# Fitting a minibinder to a Staphylococcus hominis DUF3310 protein

How does a helix cover greasy side chains without stranding the polar groups between them? That is the problem posed by this site on the DUF3310 domain-containing protein of Staphylococcus hominis, here paired with an 81-residue minibinder. All structures and binding outcomes below are computed predictions, with nothing measured in an assay.

Target sequence: MRISDLKRNDVIKIFGWKKLAYILAIVDETGGTNKENGIYFWAKVETEHGVKLAVDDSWNFEKVDEPFTRKVDMQEEQDVVNKPKHYTYGDIEVIDYIEQVTKNYKPELAFAIGNAIKYISRANHKNGKEDLDKARWYLERAFEKWED

Starting binder: NIFDLEFSLNFDFAEVLEKAKTVEELSEFKNALERLLDKKMDNIDEKAEKGEPISKKDILEVMKLFDMIFIVEIQIPKAEQ

Backbone model:
Amino acid sequence: MRISDLKRNDVIKIFGWKKLAYILAIVDETGGTNKENGIYFWAKVETEHGVKLAVDDSWNFEKVDEPFTRKVDMQEEQDVVNKPKHYTYGDIEVIDYIEQVTKNYKPELAFAIGNAIKYISRANHKNGKEDLDKARWYLERAFEKWED
Amino acid sequence: NIFDLEFSLNFDFAEVLEKAKTVEELSEFKNALERLLDKKMDNIDEKAEKGEPISKKDILEVMKLFDMIFIVEIQIPKAEQ
């Protein structure tokens, strides 16, 4: 799929390394810039948490028919998330795992669970038992905030 | 400048990402974002220990940083080629 196939309000997956994880973004604007070697196509996109960036054909993305939620605007309400797909195992960056696990949670749960994962992953390399204690605290916070 | 991220999310992510071309520049950007995330979490952890509430702004900024780190990490292998 090429940038030239995208239109405003299309939802895309932006894939991480080896397609193990992805982040959702919505297309705000598309365009082309004249260059010496032809037209440079670009799309301005925004993640569910409001990070804005420009992407081009060098990025690994796919157009999808998935719901997109602007989580900066969440009031309170339904869990509209779907369960993530199963993943193959390979070399895993911690941030790839955090993004994959947390993309289907409300921001408060995503925050707590993401940081629990971060502290668990960091404990052996940095603060040891102190990081495990922080991980436990954030997991307890996720438990307290869990809505059925 | 990507090296001025130490205390704030007060920068244009898209602009900084566009300027970071080499593996070294992208790695420095990722490291700067990770230091900023660590600093944000140190502050939030201190607030939590004192029983102070964690704000929606705090939560959103951390979630933005997760997104930003993920995005920059994507570009490092591409710059190696």
């Amino acid at each position: 799929m090429r940038i030239s196939d995208l239109k405003r309000n299309d939802v895309i997956k932006i894939f991480g390394w080896k397609k193990l994880a992805y982040i959702l973004a919505i297309v705000d604007e598309t365009g082309g810039t004249n260059k010496e070697n032809g037209i440079y196509f670009w799309a301005k996109v925004e993640t569910e948490h409001g990070v804005k960036l420009a992407v081009d054909d060098s990025w690994n993305f796919e157009k999808v028919d998935e719901p997109f939620t602007r989580k900066v605007d969440m009031q309170e309400e339904q869990d509209v998330v779907n369960k993530p797909k199963h993943y193959t195992y390979g070399d895993i960056e911690v941030i790839d795992y955090i993004e994959q696990v947390t993309k289907n949670y409300k921001p408060e749960l995503a925050f707590a669970i993401g940081n629990a994962i971060k502290y668990i992953s960091r404990a052996n390399h940095k603060n040891g038992k102190e990081d495990l204690d922080k991980a436990r605290w954030y997991l307890e916070r996720a438990f307290e905030k869990w809505e059925d | 400048n990507i090296f001025d991220l130490e205390f704030s999310l007060n920068f244009d992510f898209a602009e900084v990402l566009e300027k970071a071309k080499t593996v070294e520049e992208l790695s420095e950007f990722k490291n700067a974002l990770e230091r900023l995330l660590d600093k944000k979490m140190d502050n939030i952890d201190e607030k939590a220990e004192k029983g102070e509430p964690i704000s929606k702004k705090d939560i959103l900024e951390v979630m933005k940083l997760f997104d930003m780190i993920f995005i920059v990490e994507i570009q490092i292998p591409k710059a190696e080629q």

Each candidate is built on the template, the best design so far. Replaced residues are always the binder's, and the partners they touch are the target's.

## I59N and D67L

Binder Ile59 rests against target Pro107, Glu108 and Phe111, while Asp67 hydrogen-bonds to Thr47 and His49. Is replacing both beneficial, detrimental or neutral?

Detrimental, by prediction, and no reliable pose emerges. Leucine cannot make aspartate's side-chain hydrogen bonds, though either replacement could be responsible.

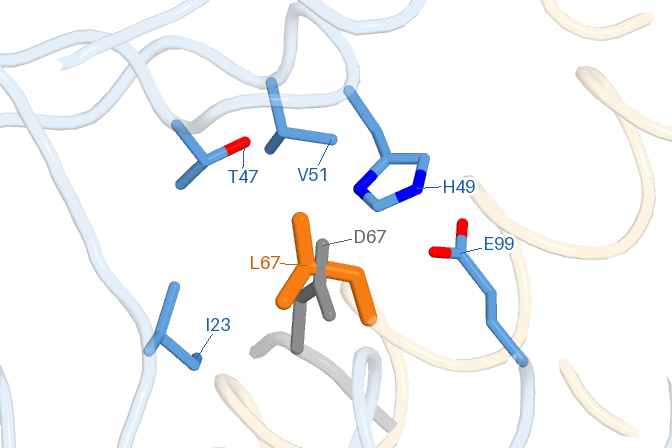
D67L beside Thr47 and His49, with the old side chain gray, the new one orange and target residues blue. The close-ups each come from a single predicted structure, whose polar contacts are dashed; some don't hold up in repeat predictions, and the text doesn't count them.

## D67F, M68Y and Q75F

Next to the hydrogen-bonding Asp67, Met68 touches target Val51; farther along, Gln75 meets Trp59. True or false: three aromatic replacements would boost affinity?

False; predicted affinity falls sharply. The binder's placement is uncertain, but the rings may overcrowd this face.

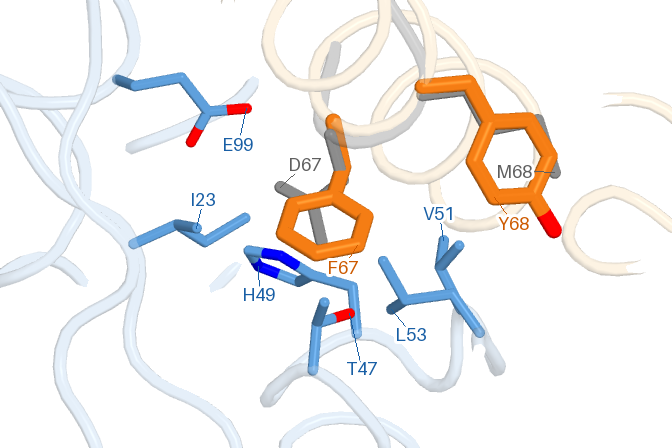
D67F and M68Y, overlaid on the earlier pose near target His49 and Val51.

## A14V, K64R and I71E

Ala14 grazes the target, Lys64 lies along His49 to Val51, and Ile71 contacts Leu53 and Trp59. How do these replacements affect binding strength?

Predicted strength drops greatly, leaving no dependable pose. Glutamate's charge in a hydrophobic patch is a plausible cause.

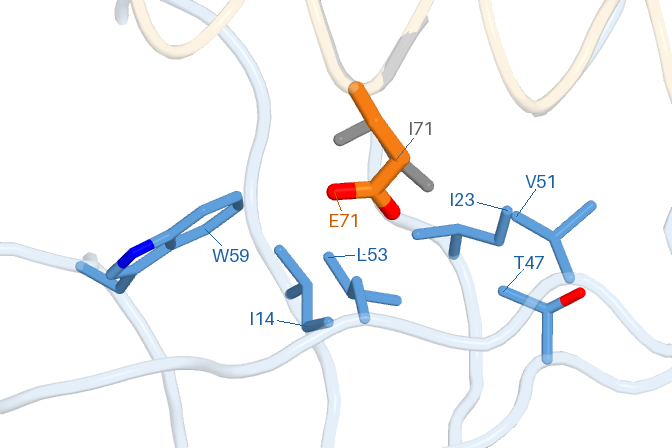
I71E, overlaid on the earlier pose near target Leu53 and Trp59.

## F13I and I59Q

Phe13 covers target Val51 and Leu53, and Ile59 leans on Phe111. Is this candidate stronger or weaker than the template?

Weaker, as modelled, with its position unresolved. Both replacements may sacrifice nonpolar contact.

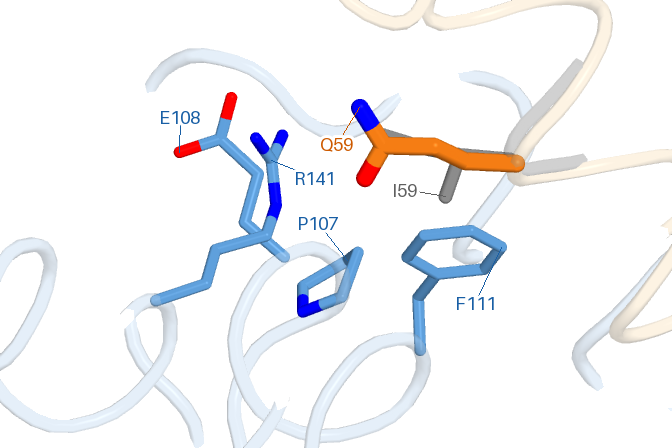
I59Q near target Pro107, Glu108 and Phe111.

## F70L and P77E

Phe70 spreads over a patch including target Gly16, Ala21, Tyr22 and Ile23, and Pro77 touches Trp17. Is binding enhanced?

Yes, greatly in the prediction, and this becomes the template. Leu70 keeps only Ala21, Glu77 hydrogen-bonds to the Trp17 backbone, and binder Lys78 also reaches Trp17. Removing proline may steady the helix, though neither replacement is tested alone.

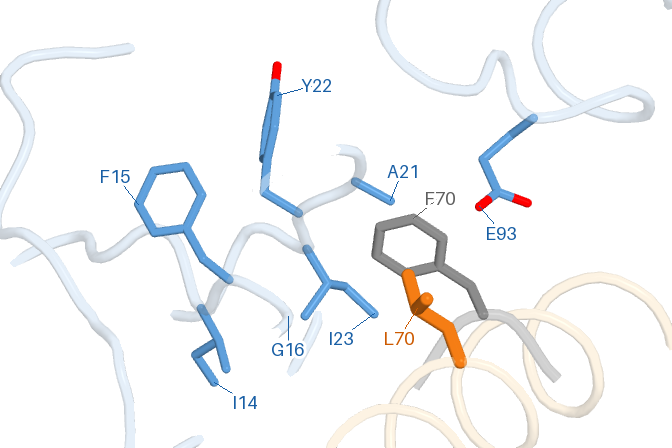
F70L among target Gly16, Ala21, Tyr22 and Ile23.

## D67N and E77R

Asp67 bonds to target Thr47 and His49, and Glu77 to Trp17. Is replacing both acids helpful, harmful or neutral?

Very harmful, by computation, and no trustworthy pose results. Asparagine keeps aspartate's shape, so charge may matter at either position.

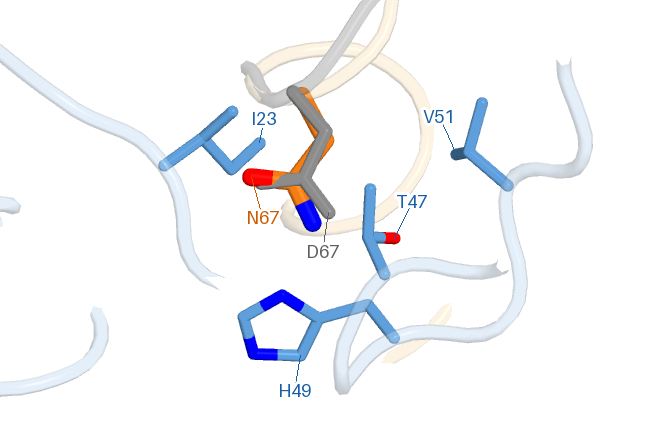
D67N, overlaid on the earlier pose near target Thr47 and His49.

## L60V and I71M

Leu60 touches target Val72, while Ile71 sits against Leu53 and Trp59. True or false: these replacements would raise affinity?

False; modelled affinity is far lower. The binder shifts, Val60 hardly reaches the target, and Met71 trades Trp59 for Ile14 and Ile23. Shape seems to matter as well as greasiness.

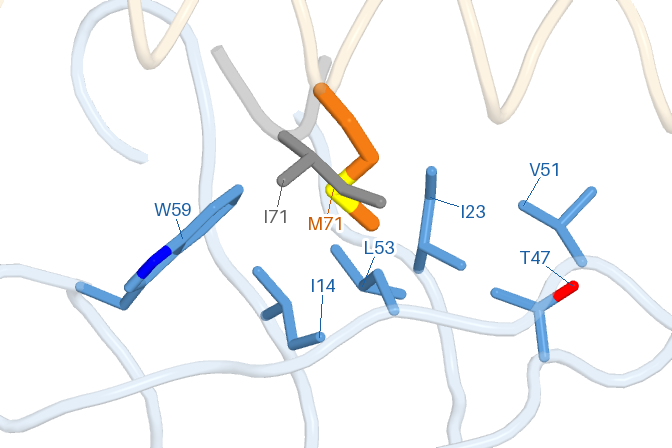
I71M among target Ile14, Ile23, Leu53 and Trp59.

## D67H, K78T and Q81L

Asp67 bonds to target Thr47 and His49, Lys78 bonds to Ser58, and Gln81 touches Trp17. What happens to binding strength?

It is predicted to decrease steeply. In a shifted pose, His67 bonds only to Thr47, Thr78 bonds to Trp17 instead of Ser58, and Leu81 stays on Trp17. The lost hydrogen bonds may be the cost.

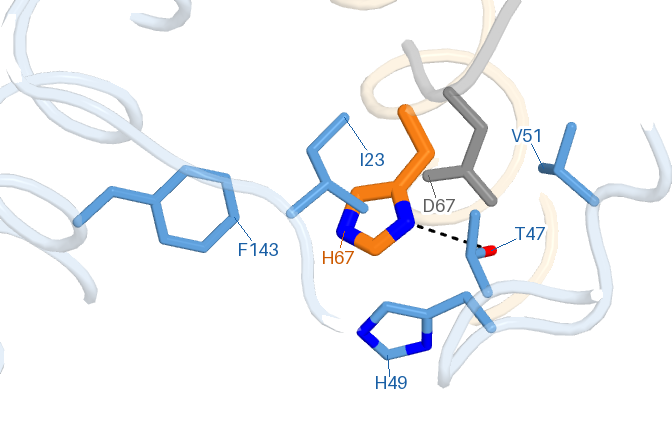
D67H beside target Thr47 and His49.

## D67P and E77K

Asp67 engages target Thr47 and His49, and Glu77 the Trp17 backbone. Do proline and lysine make a stronger or weaker binder?

Much weaker, the prediction says, without settling on a pose. Proline probably disturbs the helix, and the charge reversal may contribute.

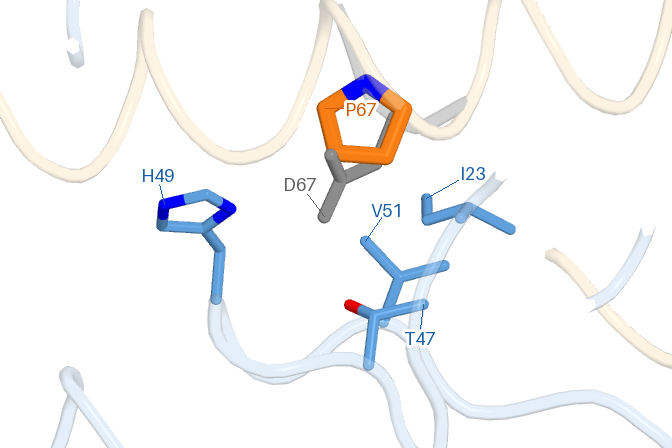
D67P, overlaid on the earlier pose near target Thr47 and His49.

## F66Y, D67E and K78H

Phe66 touches target Ile95, Asp67 bonds to Thr47 and His49, and Lys78 to Ser58. Does this candidate enhance binding?

No, predicted binding is diminished. Tyr66 gains a hydrogen bond to Asn115, and Glu67 keeps both partners but sits near target Glu99. That repulsion, or His78 losing Ser58, may outweigh the gain.

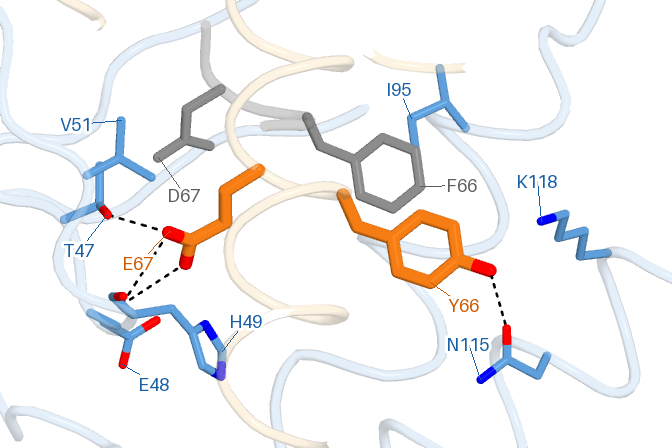
D67E and F66Y with target Thr47, His49, Ile95 and Asn115.

## M63N, D67S and M68L

Met63 and Asp67 both contact target His49, and Met68 touches Val51. Are smaller side chains beneficial, detrimental or neutral?

Strongly detrimental, as computed. The binder moves; Leu68 retains Val51, but Asn63 only brushes His49 and Ser67 makes neither of aspartate's hydrogen bonds, a likely source of the loss.

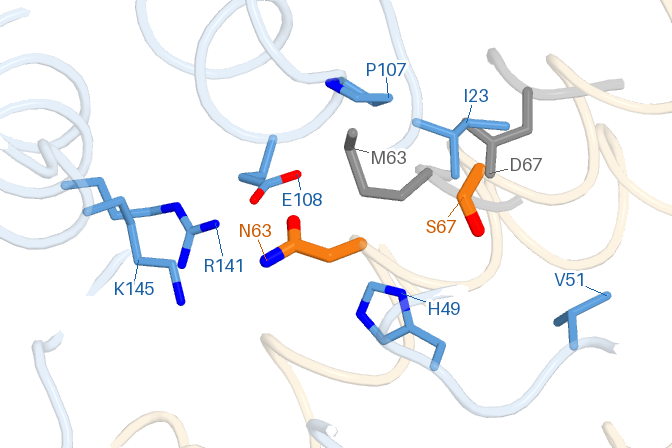
D67S and M63N with target Ile23, His49 and Val51.

## I54V and D67F

Ile54, in a binder loop, has no lasting contact, whereas Asp67 bonds to target Thr47 and His49. True or false: this pair would boost affinity?

False; expected affinity plunges, and the pose is uncertain. Phenylalanine's bulk and missing polar groups are the likelier cause.

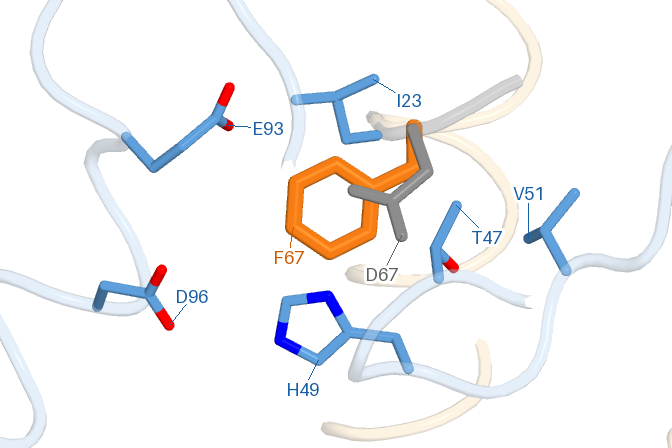
D67F, overlaid on the earlier pose near target Thr47 and His49.

## I59M and D67S

Ile59 has no regular partner in this template, while Asp67 bridges target Thr47 and His49. What is the impact on binding strength?

A large predicted decrease. The pose shifts, Met59 remains unengaged, and Ser67 bonds to His49 alone. Serine appears unable to stand in for the carboxylate.

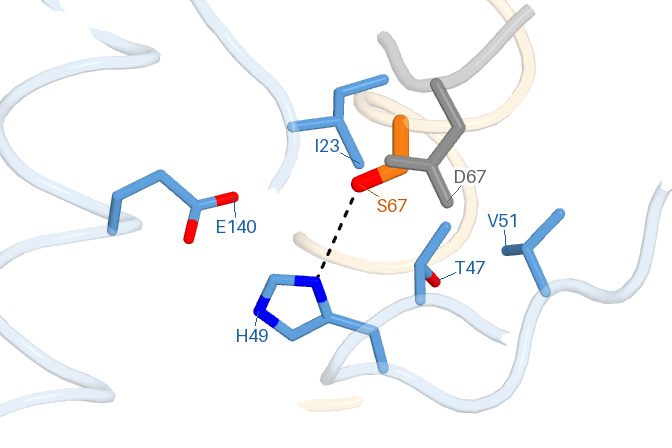
D67S beside target Thr47 and His49.

## K56Y, M63Y and L70F

Lys56 skims target Met74, Met63 touches His49, and Leu70 touches Ala21. Is the aromatic candidate stronger or weaker?

Far stronger by prediction, and it becomes the template. In an altered pose, Tyr56 hydrogen-bonds to the Lys71 backbone and lies against Met74 and Glu76. Tyr63 keeps His49, and Phe70 covers Phe15, Gly16, Ala21, Tyr22 and Ile23. Broader coverage probably helps, though the credit cannot be divided.

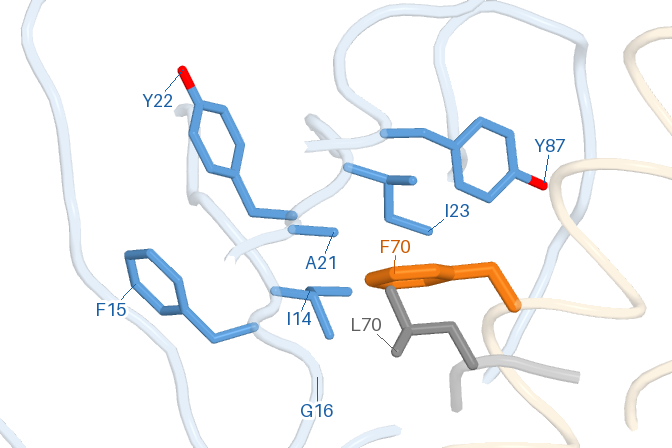
L70F among target Phe15, Gly16, Ala21, Tyr22 and Ile23.

## I44L and D45V

On a neighboring helix, Ile44 contacts target Phe111 and Asp45 scarcely reaches Arg141. Is binding enhanced?

No, it is essentially unaltered in the prediction, and the template stays. The binder shifts, with Leu44 just grazing Ile120 and Val45 grazing Leu132, suggesting these positions contribute little.

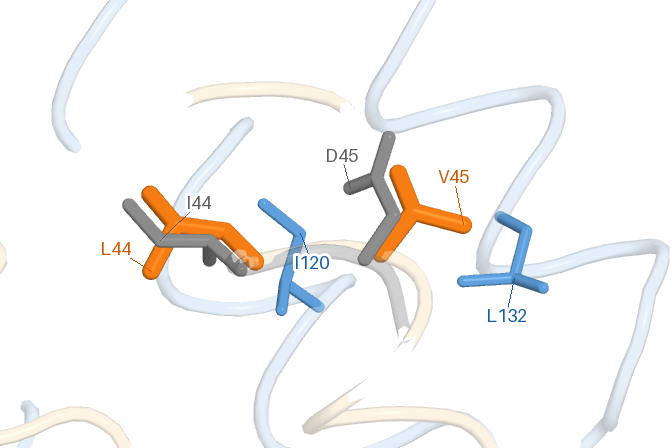
D45V and I44L near target Ile120 and Leu132, with the old binder overlaid on the new pose.

## Y56K, Y63M and E77S

Tyr56 bonds to target Lys71, Tyr63 meets His49, and Glu77 now rests against Trp17. Is replacing them beneficial, detrimental or neutral?

Highly detrimental, as modelled. In a changed pose, Lys56 almost loses contact, Met63 touches His49, Ala110 and Phe111, and Ser77 keeps Trp17. New salt bridges from binder Asp38 to target Lys118 and Arg122 apparently cannot compensate for what is removed.

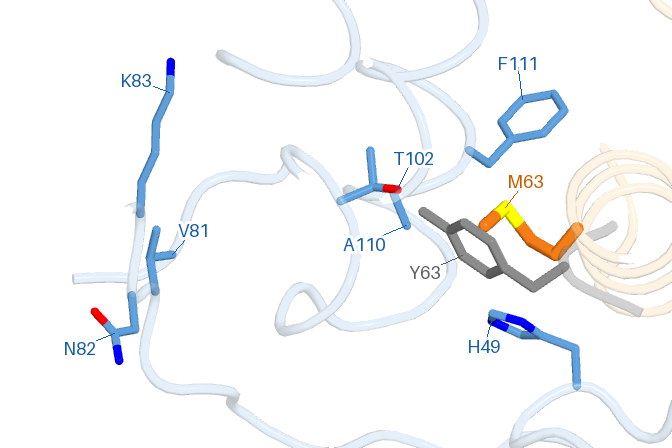
Y63M with target His49, Ala110 and Phe111.

## M41E, A48G and A79L

Met41 touches target Phe111, and neither alanine has a steady partner. True or false: this candidate would raise affinity?

False; predicted affinity stays about level, so the template is kept. Glu41 hydrogen-bonds to Tyr138, perhaps offsetting the lost packing, while Gly48 and Leu79 make little or no contact.

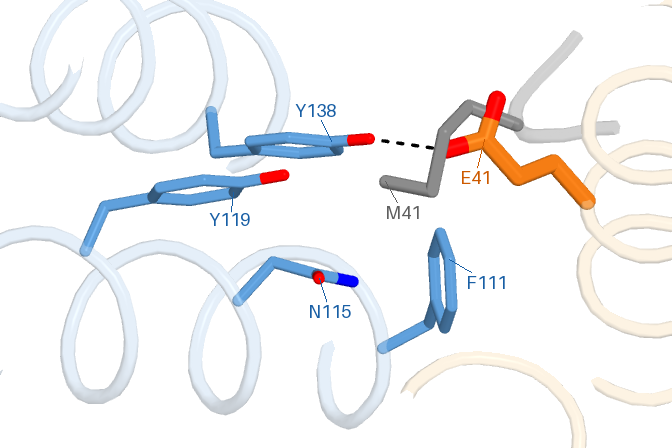
M41E near target Phe111 and Tyr138.

## F13I, Y56F and I59L

Phe13 touches target Val51, Tyr56 bonds to the Lys71 backbone, and Ile59 brushes Val80. How does binding strength respond?

It decreases in the prediction. The binder shifts, Leu59 meets Glu93, and Ile13 nearly loses Val51. Phe56 still touches Lys71 and Met74 but lacks the hydrogen-bonding hydroxyl, which may explain part of the decline.

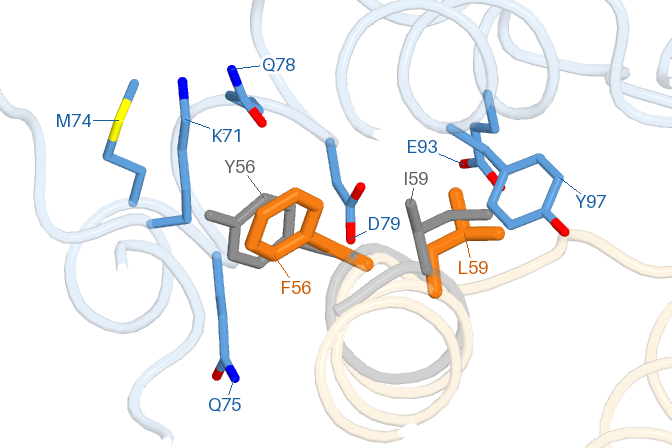
Y56F and I59L near target Lys71, Met74 and Glu93, with the old binder overlaid on the new pose.

## What does this target want from a binder?

The best design carries K56Y, M63Y and P77E, with Phe70 restored. It is predicted to bind far better than the start, through a confidently modelled interface.

Final binder: NIFDLEFSLNFDFAEVLEKAKTVEELSEFKNALERLLDKKMDNIDEKAEKGEPISYKDILEVYKLFDMIFIVEIQIEKAEQ

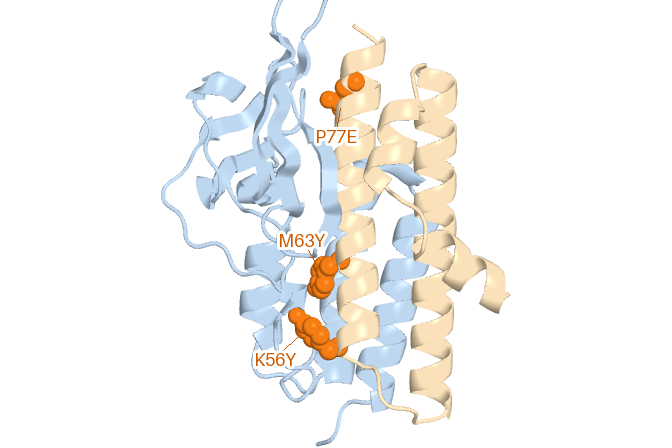
The final complex, with the target pale blue, the binder pale orange and side chains that differ from the start as orange spheres.

The predictions favor an interface carried mainly by one binder helix, with Asp67 hydrogen-bonded to target Thr47 and His49. Every candidate replacing it fares worse, even with glutamate or asparagine, although each also carries other replacements.

Around that polar center, they favor well-fitted hydrophobic side chains: Leu60 on target Val72, Ile71 on Leu53 and Trp59, and Phe70 across the Ala21 patch, where leucine also appears in an improved candidate. The gains come with tyrosines at binder positions 56 and 63, facing target Lys71 and His49, and with glutamate instead of proline at 77, beside Trp17.

Binder positions 41, 44, 45, 48 and 79 appear more tolerant. The predictions argue against charge at 71, crowding or proline at 67, and smaller side chains at 13 or 60, all lessons inferred from replacements made in combination.